Biochemist: Which surface of the target does the binder cover? The binder is a nanobody, and the target is a glutaredoxin domain-containing protein from unclassified Candidatus Saccharibacteria.

Target sequence: MAKDITIYTTNTCAYCVMVKKWLTAKGKPYQEVNLDETPERAEEAYKISGQLAVPVTVVTKDDDQKEVIIGYNLAKLAPAVS

Starting nanobody, numbered sequentially along the chain: QVQLVESGGGLVQAGGSLRLSCAVSGRTASYPVDGWFRQAPGKEREFVATIRVYDGKTLYADSVKGRFTISRDTAKNMVFLQMNSLKIEDTALYYCAVMKFGEGVSDDDPDDYDYWGQGTQVTVSS

Structural biologist: It covers the target's loop around Leu52 and Val54, the helix bearing Glu43 and Tyr46, and nearby patches at Leu35 to Pro39 and Cys13 to Tyr15. All the structures and outcomes here are computer predictions, untested by experiment. Each mutant is compared with the template, meaning the best design so far.

Biochemist: True or false: Asp107Glu, in the nanobody's CDR3, weakens predicted binding.

Structural biologist: False, it strengthens it. Aspartate only grazes the target's Leu52, whereas glutamate rests against it, probably thanks to its extra methylene. Although the binder's Phe101 loses touch with the target's Ala45, this mutant becomes the template.

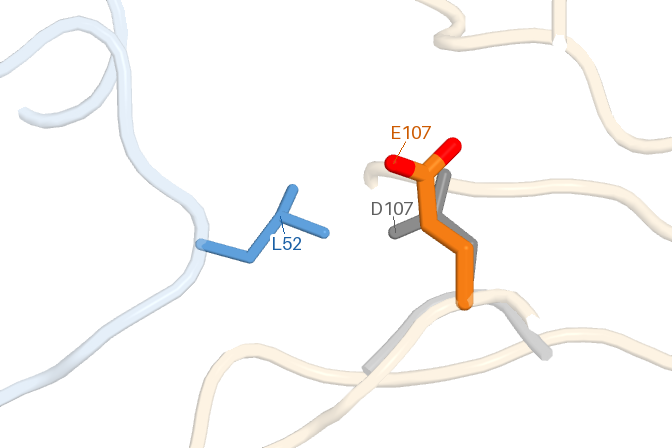
Asp107Glu beside target Leu52, with the old side chain gray, the new one orange and target residues blue, as in all close-ups. Throughout, dashed lines are the polar contacts of just the one model drawn; the discussion ignores those that don't recur across predictions.

Biochemist: Does Glu103Gly, also in CDR3, represent an improvement?

Structural biologist: No, a predicted regression. Glutamate lies against the target's Cys13, Ala14 and Tyr15 and hydrogen-bonds to the backbone of the last two. Glycine makes no lasting contact, and among other shifts, the binder's Gly102 loses its backbone hydrogen bond to the target's Val54. The template stays.

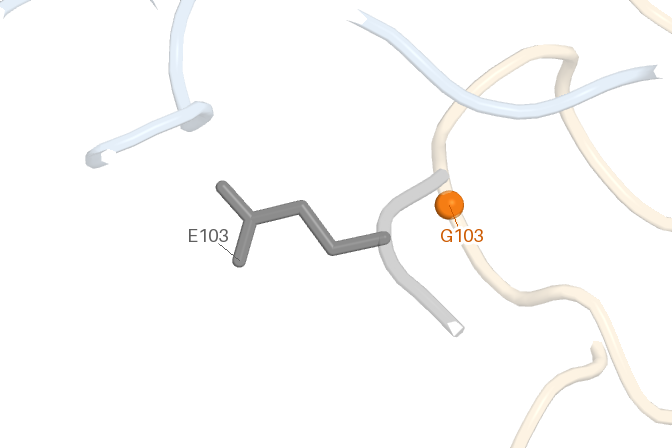
Glu103Gly, with the old binder laid onto the new pose.

Biochemist: Will the target be bound less tightly after Glu107Arg?

Structural biologist: Yes, far less tightly by prediction. Glutamate's contact with the target's Leu52 gives way to a complex that cannot be modelled reliably. Greater length or reversed charge may be responsible, but the contacts don't settle it.

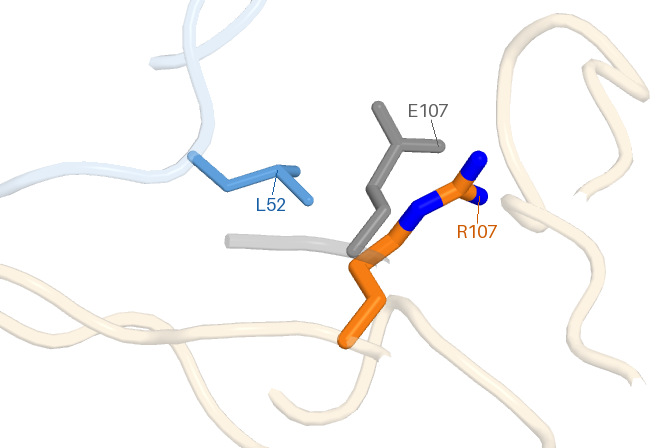
Glu107Arg near target Leu52.

Biochemist: Would Asp55Gly, in CDR2, be considered affinity-maturing?

Structural biologist: No, it severely erodes predicted affinity. Aspartate touches and hydrogen-bonds to the target's Tyr46. Glycine has no side chain to do either, which may be why no dependable binding arrangement emerges.

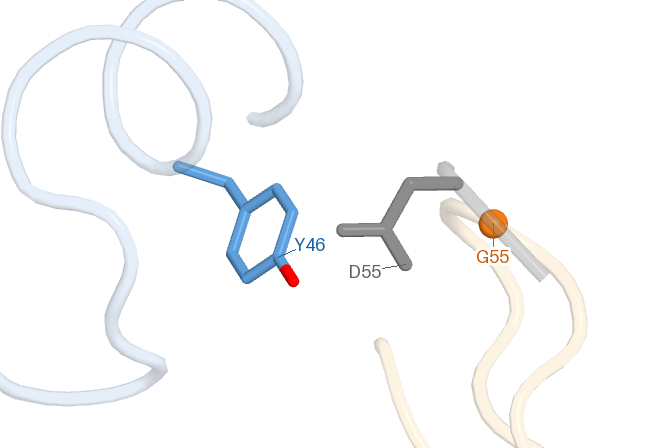
Asp55Gly near target Tyr46.

Biochemist: Does Asp55Val help or hurt?

Structural biologist: It hurts predicted binding badly, again leaving the nanobody's placement uncertain. Valine is about aspartate's size but cannot accept a hydrogen bond from the target's Tyr46, so filling the space appears insufficient.

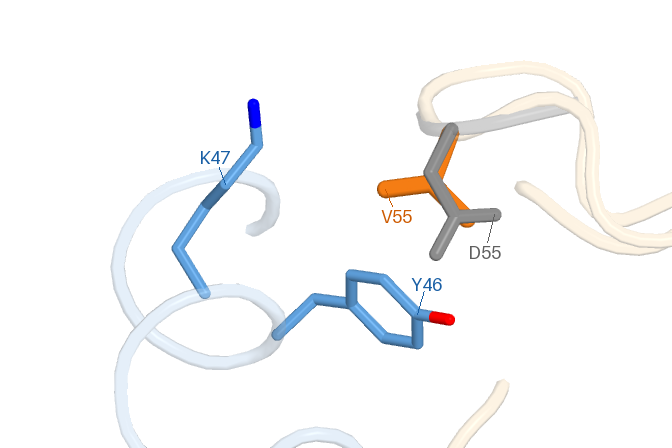
Asp55Val laid onto the earlier design's pose, with target Tyr46 and Lys47.

Biochemist: True or false: Tyr54Asn, next door in CDR2, makes a weaker binder.

Structural biologist: True, much weaker in the prediction. Tyrosine lies along the target's helix at Ala42, Glu43 and Tyr46. With asparagine there is no trustworthy pose, perhaps because a small amide cannot replace that broad ring.

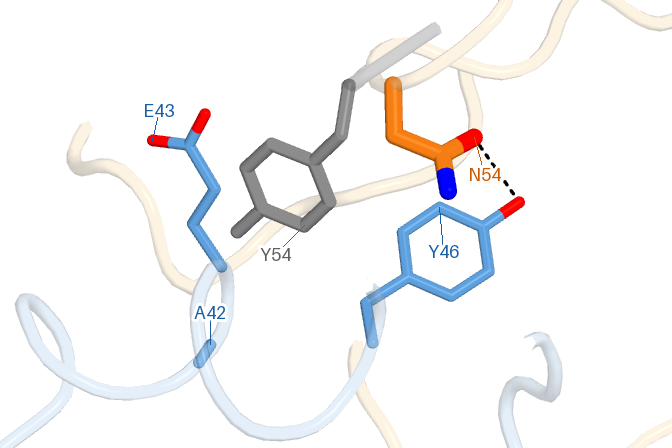
Tyr54Asn near target Ala42, Glu43 and Tyr46.

Biochemist: Is Phe101Trp, in CDR3, an improvement?

Structural biologist: No, a large predicted regression. Phenylalanine sits among the target's Leu35, Ala42, Tyr46, Leu52 and Val54, a largely hydrophobic pocket. The tryptophan mutant cannot be placed with confidence, suggesting that its double ring is too bulky.

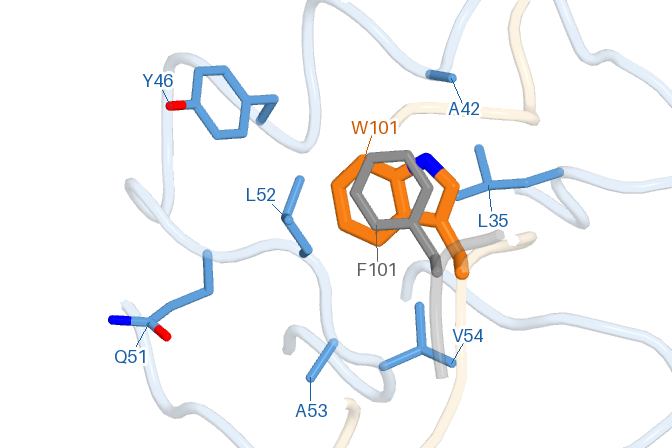
Phe101Trp among target Leu35, Ala42, Tyr46, Leu52 and Val54.

Biochemist: Will binding be less tight after Glu103Tyr?

Structural biologist: Yes, it is expected to loosen. Tyrosine touches the target's Tyr15 and Gly71 but gives up glutamate's hydrogen bonds to the Ala14 and Tyr15 backbone. The binder's Gly102 also loses its bond to the target's Val54. The ring contacts apparently don't compensate.

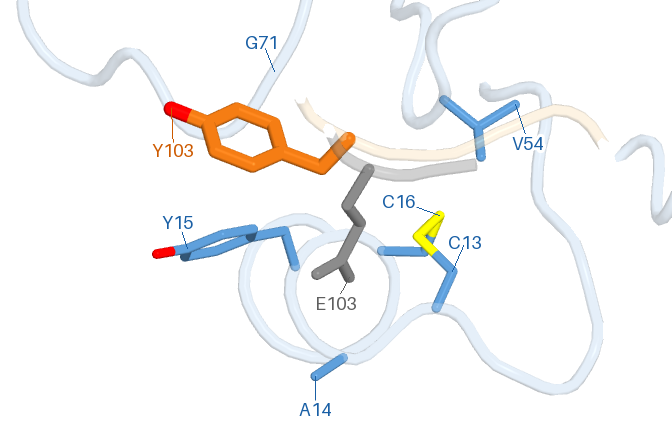
Glu103Tyr near target Cys13, Ala14, Tyr15 and Gly71.

Biochemist: Would Gly102Ile, in CDR3, mature affinity?

Structural biologist: No, computed affinity falls steeply. Glycine pairs backbone to backbone with the target's Leu52 and Val54, while isoleucine yields no convincing complex. A branched side chain probably obstructs that close approach or restricts the loop's shape.

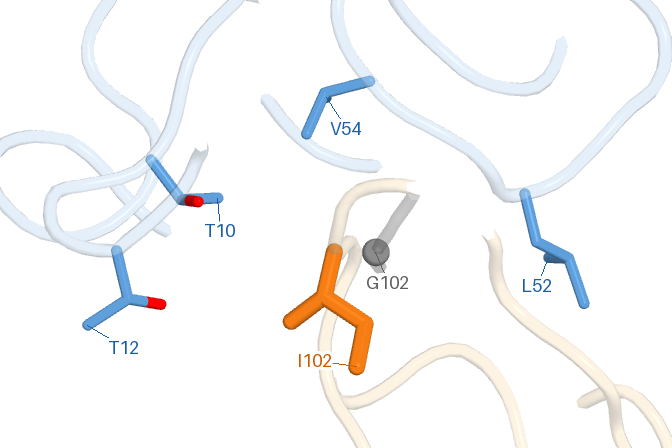
Gly102Ile near target Thr10, Thr12, Leu52 and Val54.

Biochemist: Does Pro32Val, in CDR1, help or hurt?

Structural biologist: It helps predicted binding. Both residues touch the target's Leu52, but the binder's Phe101 now also reaches the target's Ala45 and Ala53. Releasing proline's backbone constraint may let the loops settle better. Val32 joins Glu107 in the template.

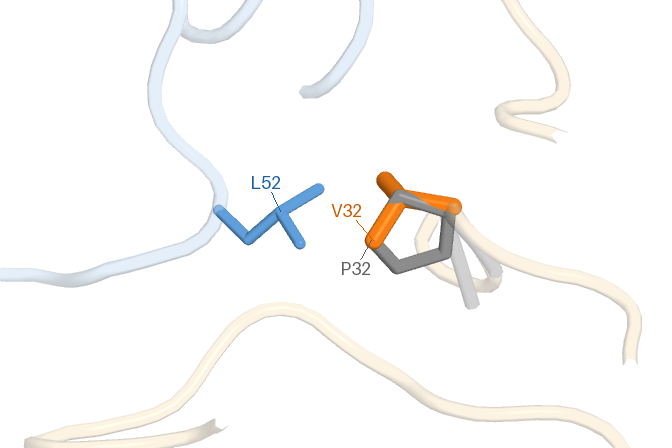
Pro32Val beside target Leu52.

Biochemist: True or false: Arg52Met, in CDR2, weakens binding.

Structural biologist: False; predicted binding barely shifts. Methionine keeps arginine's contact with the target's Tyr46 and Leu52 but not its hydrogen bond to Tyr46. Among other adjustments, the binder's Tyr54 gains a hydrogen bond to the target's Glu43 backbone. Arginine's bond thus seems dispensable or replaceable, but with no gain, the template keeps Arg52.

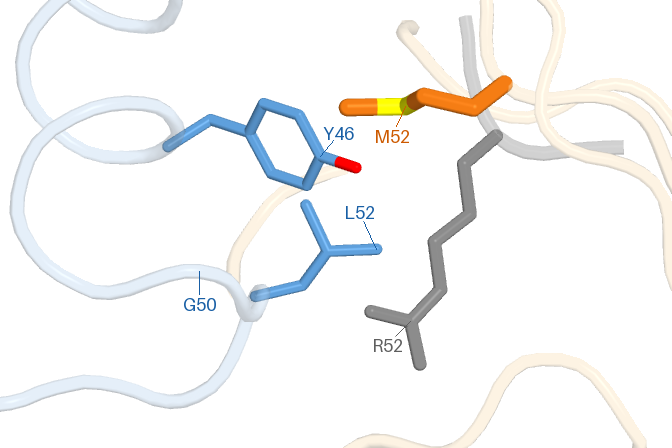
Arg52Met near target Tyr46, Gly50 and Leu52.

Biochemist: Does Val105Leu, in CDR3, improve binding?

Structural biologist: No, it is a predicted step backward. Valine nestles against the target's Leu52, but leucine only brushes it, and the binder's Met99 loses contact with it too. Shape seems to matter more here than added hydrophobic bulk.

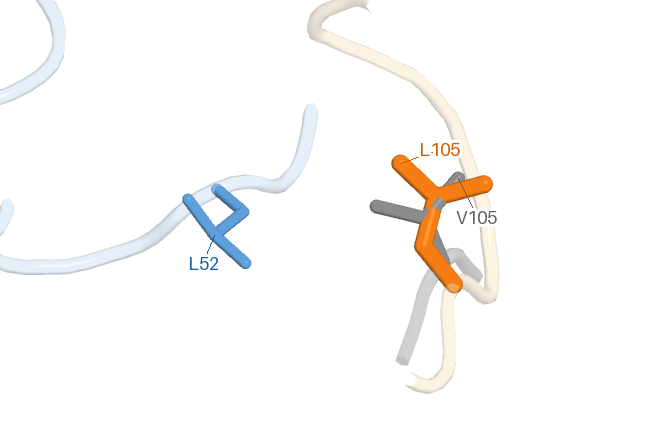
Val105Leu beside target Leu52.

Biochemist: Will the target be held less tightly after Phe101Met?

Structural biologist: No, it is predicted to be held far more tightly. Methionine retains the target's Leu35, Ala45, Tyr46, Leu52 and Val54 while dropping Ala42 and Ala53, and the binder's Val32 leaves the target's Leu52. Those changes don't explain the gain, though a flexible side chain may fit the pocket better than a rigid ring. Met101 enters the template.

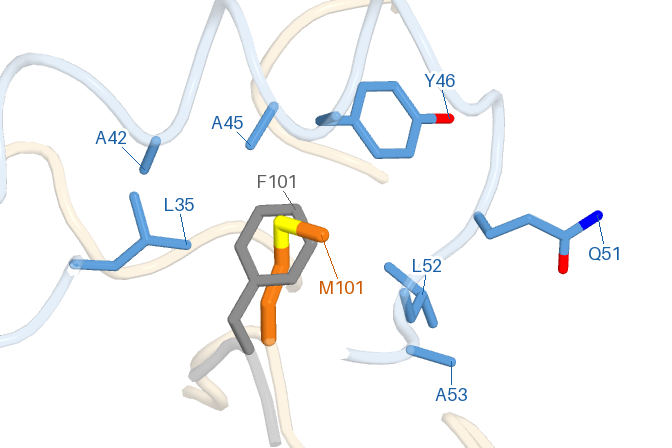
Phe101Met among target Leu35, Ala42, Ala45, Tyr46, Leu52 and Ala53.

Biochemist: Would Asp55Lys count as affinity-maturing?

Structural biologist: No, predicted affinity drops sharply. Lysine loses aspartate's hold on the target's Tyr46 and finds no steady partner. The binder's Arg52 gains a hydrogen bond to the target's Gly50 backbone, and its Tyr54 meets the target's Lys47, without making up the loss. Like glycine and valine, lysine lacks a side-chain acceptor, the likely common cause.

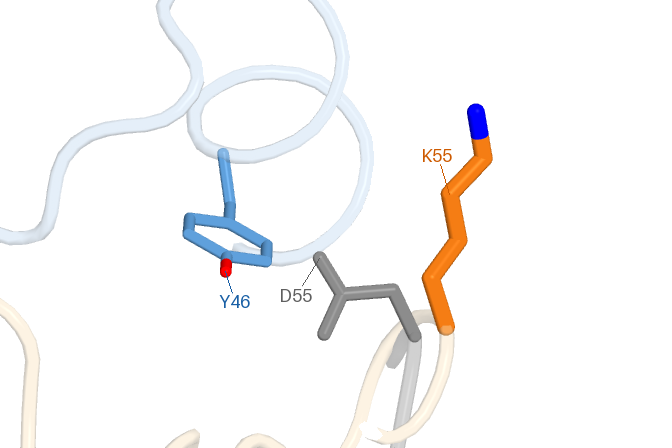
Asp55Lys near target Tyr46.

Biochemist: Does Met101Thr help or hurt?

Structural biologist: It hurts greatly in the prediction. Threonine still touches the target's Leu35 and hydrogen-bonds to the Leu52 backbone, but abandons methionine's other packing. The binder's Gly102 also loses its own bond to that leucine. Threonine is probably too short and polar for the pocket.

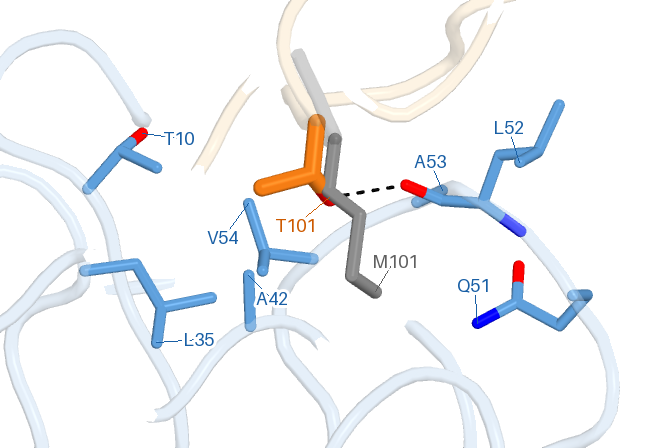
Met101Thr among target Leu35, Ala42, Leu52 and Val54.

Biochemist: True or false: Tyr54Arg makes a weaker binder.

Structural biologist: True, it is modelled as much weaker. Arginine touches the target's Glu43 and Tyr46, as tyrosine does, but also brings positive charge up against the target's Lys47. Repulsion may contribute, and together with asparagine, this suggests the aromatic ring itself matters.

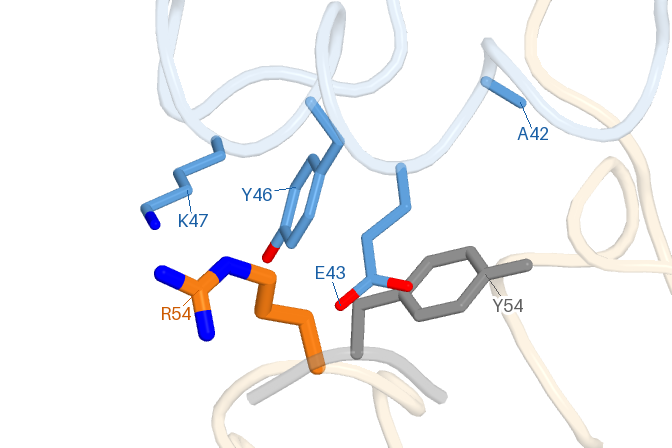
Tyr54Arg near target Glu43, Tyr46 and Lys47.

Biochemist: Is Glu103Gln an improvement?

Structural biologist: No; predicted binding is neither better nor worse. Glutamine packs less against the target's Ala14 but preserves the hydrogen bonds to the Ala14 and Tyr15 backbone. Those bonds appear to matter more than the negative charge. The template retains glutamate.

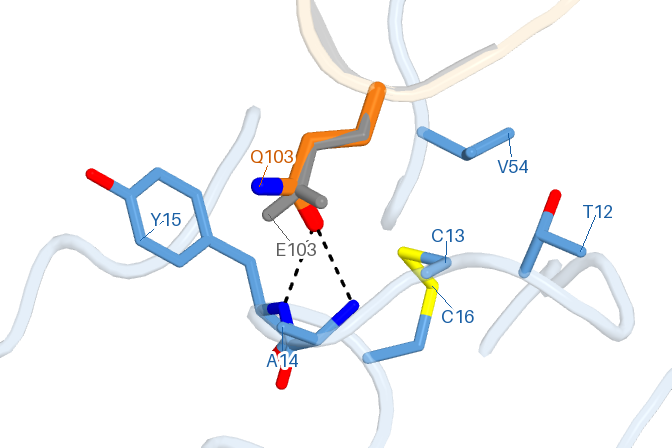
Glu103Gln near target Cys13, Ala14 and Tyr15.

Biochemist: Will binding be less tight after Glu103Trp?

Structural biologist: Yes, the prediction is for looser binding. Tryptophan covers the target's Cys13, Ala14 and Tyr15 as glutamate does, yet lacks its hydrogen bonds. Glycine and tyrosine lack them too, which points to those bonds as the position's main contribution.

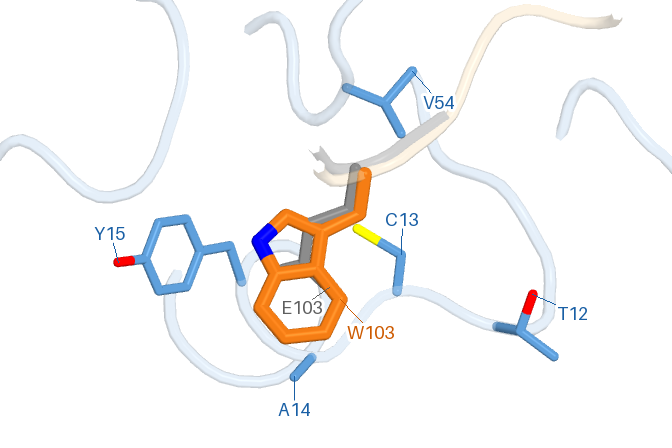
Glu103Trp near target Cys13, Ala14 and Tyr15.

Biochemist: Which design comes out best overall?

Structural biologist: The template carrying Pro32Val, Phe101Met and Asp107Glu. It is predicted to bind far better than the starting nanobody, with a confidently modelled interface.

Final sequence: QVQLVESGGGLVQAGGSLRLSCAVSGRTASYVVDGWFRQAPGKEREFVATIRVYDGKTLYADSVKGRFTISRDTAKNMVFLQMNSLKIEDTALYYCAVMKMGEGVSEDDPDDYDYWGQGTQVTVSS

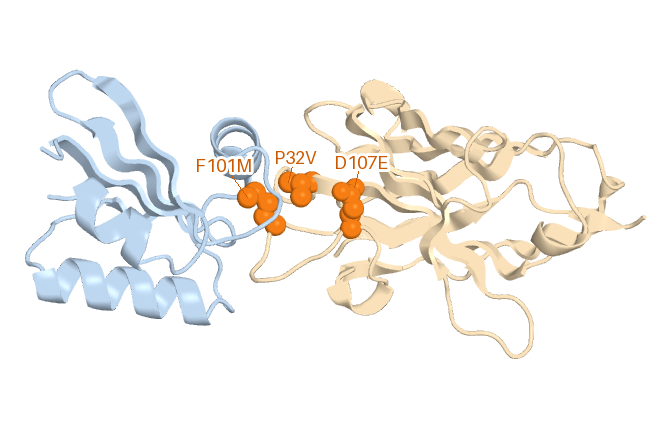
The whole final complex, with the target pale blue, the binder pale orange and side chains that differ from the start as orange spheres.

Biochemist: So what does this target want from a binder?

Structural biologist: In CDR3, the predictions favor a flexible hydrophobic methionine at 101, filling the pocket among the target's Leu35, Ala45, Tyr46, Leu52 and Val54. They favor glycine at 102 for backbone pairing, and glutamate or glutamine at 103 to accept hydrogen bonds from the target's Ala14 and Tyr15. The binder's Lys100 forms a salt bridge with the target's Asp36, though no mutant tests its value.

In CDR2, they favor tyrosine at 54 against the helix and aspartate at 55 bonded to the target's Tyr46, while 52 tolerates arginine or methionine. Around the target's Leu52, they favor valine at 105 and glutamate at 107, along with valine over proline at 32.

They argue against tryptophan or threonine at 101, a bulky branch at 102, leucine at 105, and the positive residues tried at 54, 55 and 107. They also disfavor giving up the ring at 54, or trading the hydrogen bonds at 55 and 103 for a gap or hydrophobic bulk.